The starting design was a 63-residue minibinder set against an acyl-CoA thioesterase from Pseudomonadota. It paired one of its strands with a target strand and rested side chains against the neighbouring helical surface.

Target sequence: MYQEQYFLTIRDINYGNHMDHLALLNYLHETRVRFLRKSGYSEIDVDGLGTGLVVAELQCNYRKECFYGEKITVKMNLELLSPMKLRLNYQVTKNEGEVAANAIIRLAFLDRNKKVVVVPQWLQNLAKG

Starting binder: MLSLVLSVLGEIFTFEFPRSAFDGPISIIRLPRLKDSDGNEFDVTIRLDREENTLTVRVRLHN

Computed backbone of the complex, before any changes:
Amino acid sequence: MYQEQYFLTIRDINYGNHMDHLALLNYLHETRVRFLRKSGYSEIDVDGLGTGLVVAELQCNYRKECFYGEKITVKMNLELLSPMKLRLNYQVTKNEGEVAANAIIRLAFLDRNKKVVVVPQWLQNLAKG
Amino acid sequence: MLSLVLSVLGEIFTFEFPRSAFDGPISIIRLPRLKDSDGNEFDVTIRLDREENTLTVRVRLHN
């Protein structure tokens, strides 16, 4: 389980004084980028061999509104769907642990020749562990 | 303006939408066919369903 915490900023807030639907997706993206960076990688190179990741699908279910200045915790775990497809499962909680949203992101991986390849082994190992 | 950042084949794409793009009970945005710096083409569809409180983004590659 990987997680990051964020404080919502004014740019995240719509005129209804709560976080916009798309703003949450940017925090999910930031969390994935930070996770890769802590392992020495990036979305354009997830294995040191130039393998890039692609978001094939994202689904987010919103349960509670989040407001300016609130702290959110984005929890992320990995699930191997097939040898070539990885799913990131997200739970977003606010303040006292209330679930604000759940999300999934399905990833695929392409080599430098744009061919779909097996999920990098280090990610497979984390998804199993 | 609302912004969405996606990574496609390792390249970062930022999309900006007026807030009115998502006013309906179900909003569907189909972006024009996009092209990365290597010539790969892809489609992005965004769906917001306010009754189910669900946002879905799909990326379809055309290799």
């Amino acid at each position: 389980m990987y997680q990051e915490q964020y404080f919502l900023t004014i740019r995240d807030i719509n005129y209804g004084n709560h976080m916009d639907h798309l703003a949450l997706l940017n925090y999910l993206h930031e969390t994935r980028v930070r996770f890769l960076r802590k392992s020495g990688y990036s979305e354009i190179d997830v294995d040191g061999l130039g393998t890039g990741l692609v978001v094939a699908e994202l689904q987010c279910n919103y349960r509670k509104e989040c407001f300016y200045g609130e702290k959110i915790t984005v929890k992320m775990n990995l699930e191997l769907l097939s040898p070539m497809k990885l799913r990131l499962n997200y739970q977003v909680t606010k303040n006292e642990g209330e679930v604000a949203a759940n999300a999934i992101i399905r990833l695929a991986f392409l080599d430098r020749n744009k061919k779909v390849v097996v999920v990098p082994q280090w990610l497979q190992n984390l998804a199993k562990g | 303006m609302l912004s969405l950042v996606l990574s496609v084949l390792g390249e970062i794409f930022t999309f900006e939408f007026p807030r009115s793009a998502f006013d309906g009970p179900i909003s569907i945005i189909r972006l024009p066919r996009l092209k990365d710096s290597d010539g790969n083409e892809f489609d992005v569809t965004i769906r917001l369903d306010r009754e189910e409180n669900t946002l879905t983004v799909r990326v379809r590659l055309h290799n």

Binder residues 53 to 59 made backbone hydrogen bonds along the target's Ala56 to Tyr62. The binder's Leu2, Phe22 and Leu55 gathered around target Leu22, while its Leu9 lay against target Val54 and Leu110. All structures and binding effects here came from computation, not measurement. Each mutant was compared with the parent sequence, meaning the best design up to that point.

Carrying Asp38 to Glu, the binder was predicted to attach about as firmly as before. This loop residue formed a salt bridge with target Lys114 at either length, so the extra methylene apparently added nothing. Asp38 stayed.

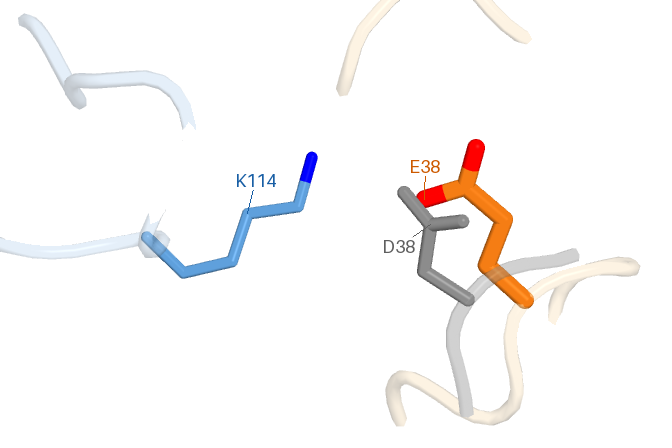
Asp38 to Glu beside target Lys114, with the old side chain gray, the new one orange and the target residue blue. Dashes in these pictures mark polar contacts in a single prediction; some don't hold up in repeat predictions, and the text doesn't count them.

Leu2 to Gln seemed favorable to predicted binding and entered the parent sequence. In the first strand, both side chains lay against target Asp20 and Leu22. An amide may suit the neighbouring acid better than leucine does, while glutamine's methylenes can still meet the target's leucine.

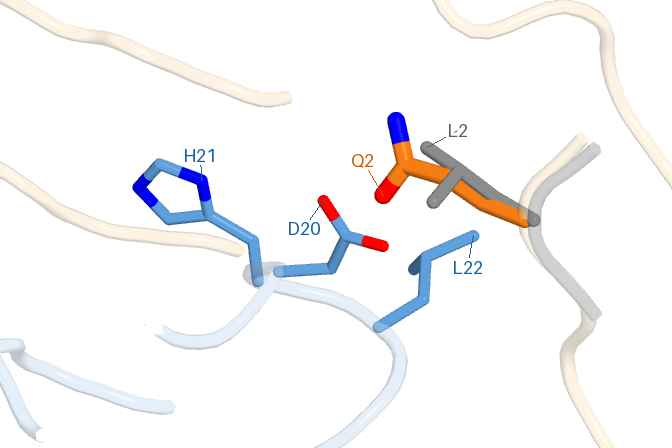
Leu2 to Gln, with target Asp20, His21 and Leu22.

The Val8 to Trp mutant showed essentially unchanged binding in the prediction. The larger side chain turned a glancing first-strand contact with target Val54 into real packing, and binder Leu9 reached target Lys114. However, binder Leu4 left target Leu25, and binder Val5 lost its backbone hydrogen bonds to target Asn26 and His29. Gains and losses may have cancelled, and Val8 was retained.

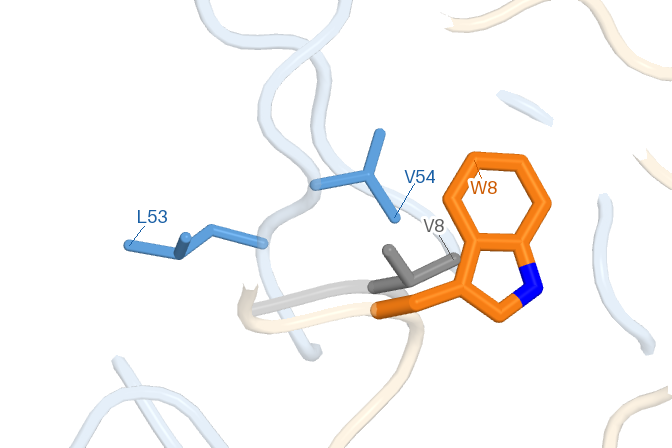
Val8 to Trp, with target Leu53 and Val54.

Next came Pro32 to Asp: a large predicted improvement on the parent sequence, and it was carried forward. Neither residue made steady contact with the target from this loop. Elsewhere, binder Asp36 gained a salt bridge to target Lys114, and binder Thr56 settled against target Gln59. The benefit was presumably indirect, perhaps from relaxing proline's backbone constraint, but the contacts did not establish a cause.

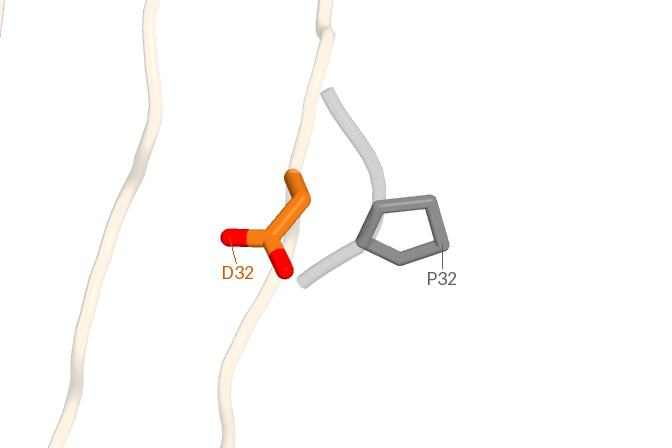
Pro32 to Asp, with no target residue near enough to draw.

If tested, Gly10 to Gln was expected to come out far behind the parent sequence. The loop glycine had only brushed target Ile44, Gly52 and Leu53, whereas glutamine met target Leu22 in a shifted pose. Binder Gln2 lost target Asp20 and Leu22, and binder Ser3 lost its backbone hydrogen bond to target Asn26, although a new one linked binder Glu52 to target Asn61. The original fit probably needed glycine's small size or backbone freedom, and Gly10 stayed.

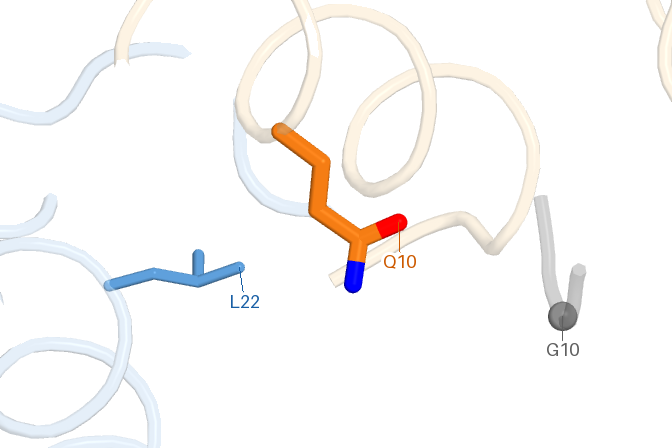
Gly10 to Gln near target Leu22, with the old binder laid onto the new pose.

For Leu9 to Tyr, modelled binding was stronger than that of the parent sequence, and the mutation was kept. Tyrosine preserved this loop's contact with target Leu110 and its backbone hydrogen bond to target Lys114, and also packed against that lysine. An aromatic ring can lie along lysine's aliphatic stem, which may explain the gain. Binder Leu6 also picked up target Val55, while the salt bridge from binder Asp36 disappeared.

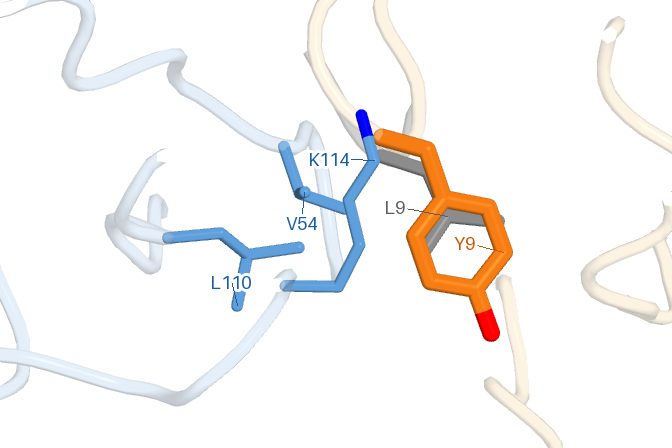
Leu9 to Tyr, with target Val54, Leu110 and Lys114.

With Val5 to Ile, the binder was computed to hold on with about equal firmness. This first-strand position kept both its backbone hydrogen bond and its packing with target His29. The added carbon found no new partner, and the mutation was not adopted.

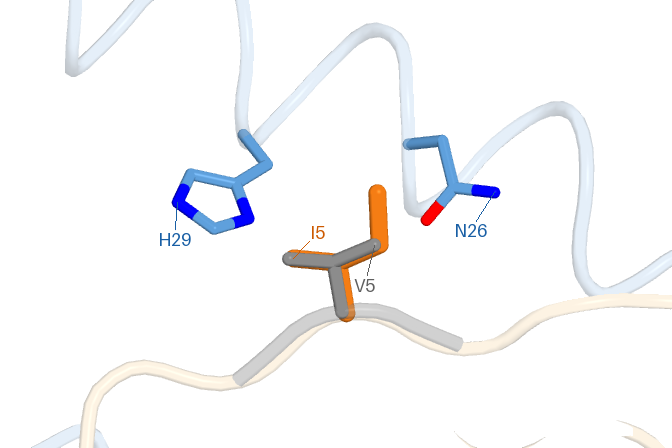
Val5 to Ile, with target Asn26 and His29.

Val5 to Leu appeared inconsequential for predicted binding. Leucine made backbone hydrogen bonds to target Asn26 and His29 but no longer packed against the histidine. Binder Leu6 and Ser7 also lost their packing with target Val55 and Glu43, respectively. The exact aliphatic shape seemed to matter little here, and valine remained.

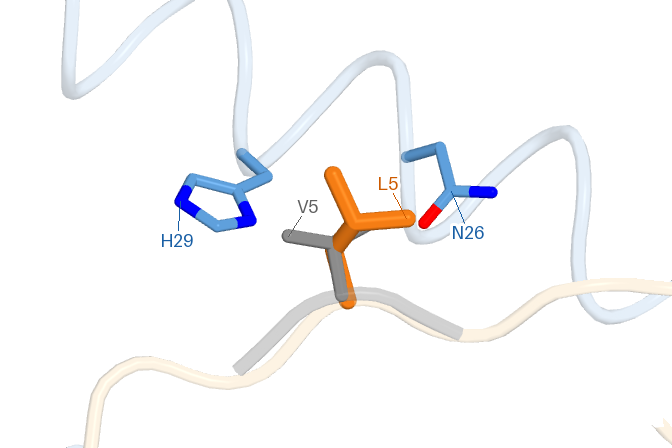
Val5 to Leu, with target Asn26 and His29.

The Phe22 to Ile mutant showed greatly reduced binding in the model and was dropped. The ring had reached from a binder loop to target Leu22, while isoleucine made no lasting target contact. Binder Gln2 and Val5 lost hydrogen bonds to target Leu22 and His29, respectively, and binder Thr56 left target Gln59, though binder Asp36 regained its salt bridge. Hydrophobicity alone was apparently insufficient without the ring's reach and shape.

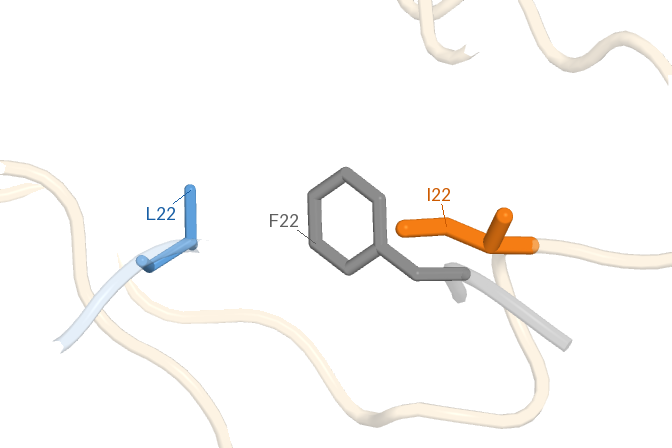
Binder Phe22 to Ile, with target Leu22.

Gln2 to Met gave no real predicted change from the parent sequence, so glutamine stayed. Methionine still lay against target Asp20 and Leu22 but lacked the hydrogen bond that glutamine by then made to the latter's backbone. Binder Arg19 gained contact with target Tyr15. Since methionine matched glutamine, the earlier gain over leucine may have owed more to a long, flexible side chain than to polarity.

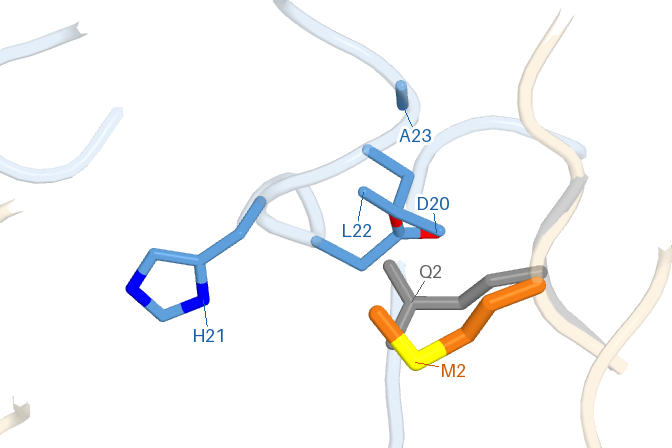
Gln2 to Met, with target Asp20, His21, Leu22 and Ala23.

Leu55 to Arg was expected to fall far behind the parent sequence. Leucine sat in the pairing strand, backbone bonded to target Cys60 and side chain against target Leu25 and Tyr62. The mutant could not be placed reliably on the target, so its contacts were unknown. A long, charged group probably fitted this hydrophobic patch poorly, and Leu55 was retained.

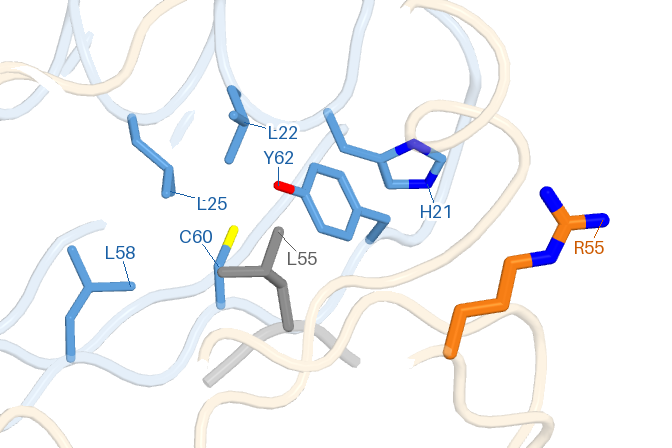
Leu55 to Arg laid onto the earlier design's pose, with target residues including Leu25, Cys60 and Tyr62.

For Leu6 to Gln, computed binding was much weaker than that of the parent sequence, which kept its leucine. Both first-strand side chains touched target Val55, and the only contact lost was between binder Arg19 and target Asn14. That hardly explained so large a drop, though putting an amide against a nonpolar surface may have been costly.

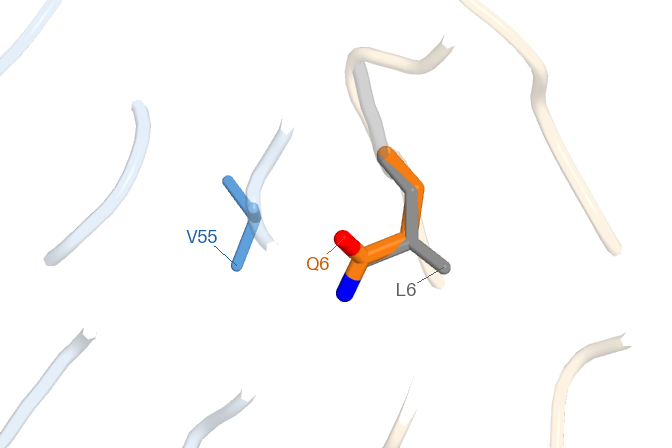
Leu6 to Gln, with target Val55.

Carrying Asp36 to Arg, the binder was predicted to attach far less firmly. The aspartate, on a binder strand, had only grazed target Lys114, and arginine put a like charge close to it, making repulsion a likely cause. Binder Tyr9 exchanged its backbone hydrogen bond to that lysine for contacts with target Gly52, Leu53 and Asp111, and binder Leu6 lost target Val55. Asp36 stayed.

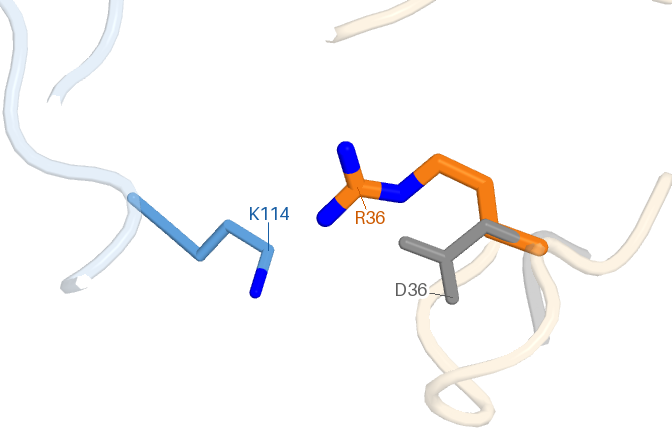
Asp36 to Arg, with target Lys114.

Arg58 to Asn seemed to make little difference to modelled binding and was not kept. This pairing-strand residue gave up its salt bridge with target Glu57, leaving only faint contact there and at target Ala56. Either that bridge contributed little, or the restored one between binder Asp36 and target Lys114 compensated.

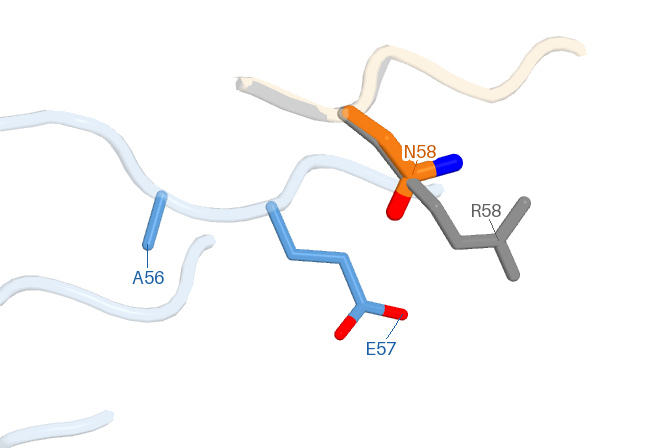
Arg58 to Asn, with target Ala56 and Glu57.

The Arg50 to Tyr mutant showed reduced predicted binding, so arginine remained. From its loop, arginine had scarcely reached target His21, whereas tyrosine pressed against it. More contact did not help here, and the contacts left the decline unexplained.

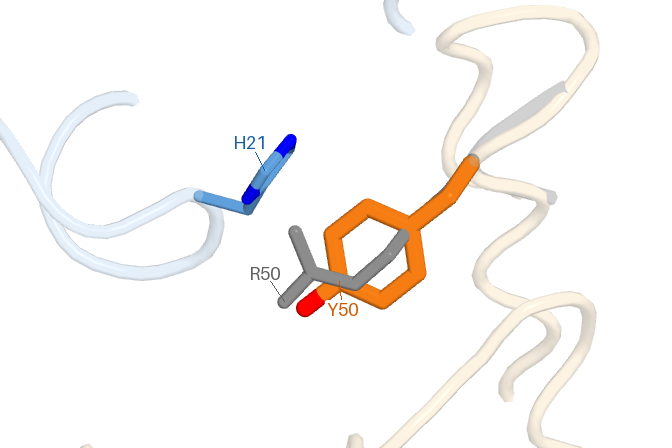
Arg50 to Tyr, with target His21.

Asn53 to Ser was computed to bring no appreciable change from the parent sequence and was not adopted. At the start of the pairing strand, both residues touched target Tyr62 and bonded to it backbone to backbone, an interaction that plausibly depended little on the side chain.

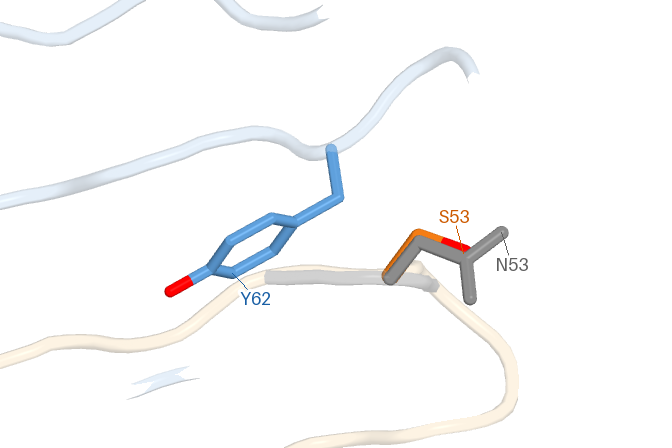
Asn53 to Ser, with target Tyr62.

The best design combined Leu2 to Gln, Pro32 to Asp and Leu9 to Tyr. It was predicted to bind far better than the starting design, with a confidently modelled interface.

Final binder: MQSLVLSVYGEIFTFEFPRSAFDGPISIIRLDRLKDSDGNEFDVTIRLDREENTLTVRVRLHN

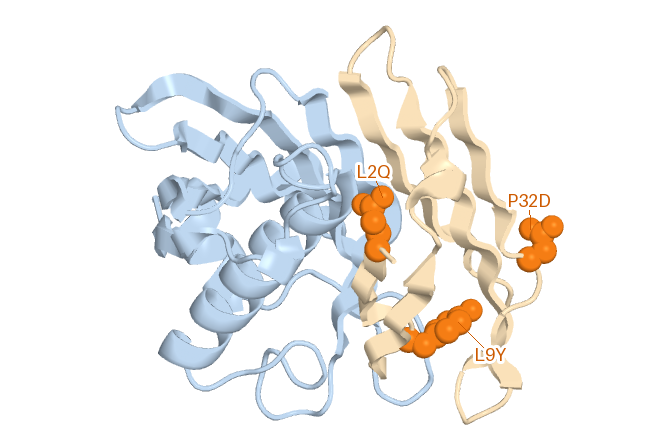
The whole final complex, with the target pale blue, the binder pale orange and side chains that differ from the start as orange spheres.

Overall, the predictions favored a binder whose residues 53 to 59 paired with the target's Ala56 to Tyr62 strand, supported by nonpolar side chains: Leu55 against target Leu25 and Tyr62, Phe22 against target Leu22, and Leu6 against target Val55. On the binder, they also preferred flexible Gln or Met at position 2, Asp over Pro at 32, and Tyr at 9 to meet target Leu110 and Lys114. Binder positions 5, 8, 38, 53 and 58 tolerated the substitutions tried without benefiting. The changes to avoid, by these predictions, were charge at Leu55, polarity at Leu6, loss of the Phe22 ring, bulk at Gly10, tyrosine in place of Arg50, and a positive residue at 36 facing the target's Lys114.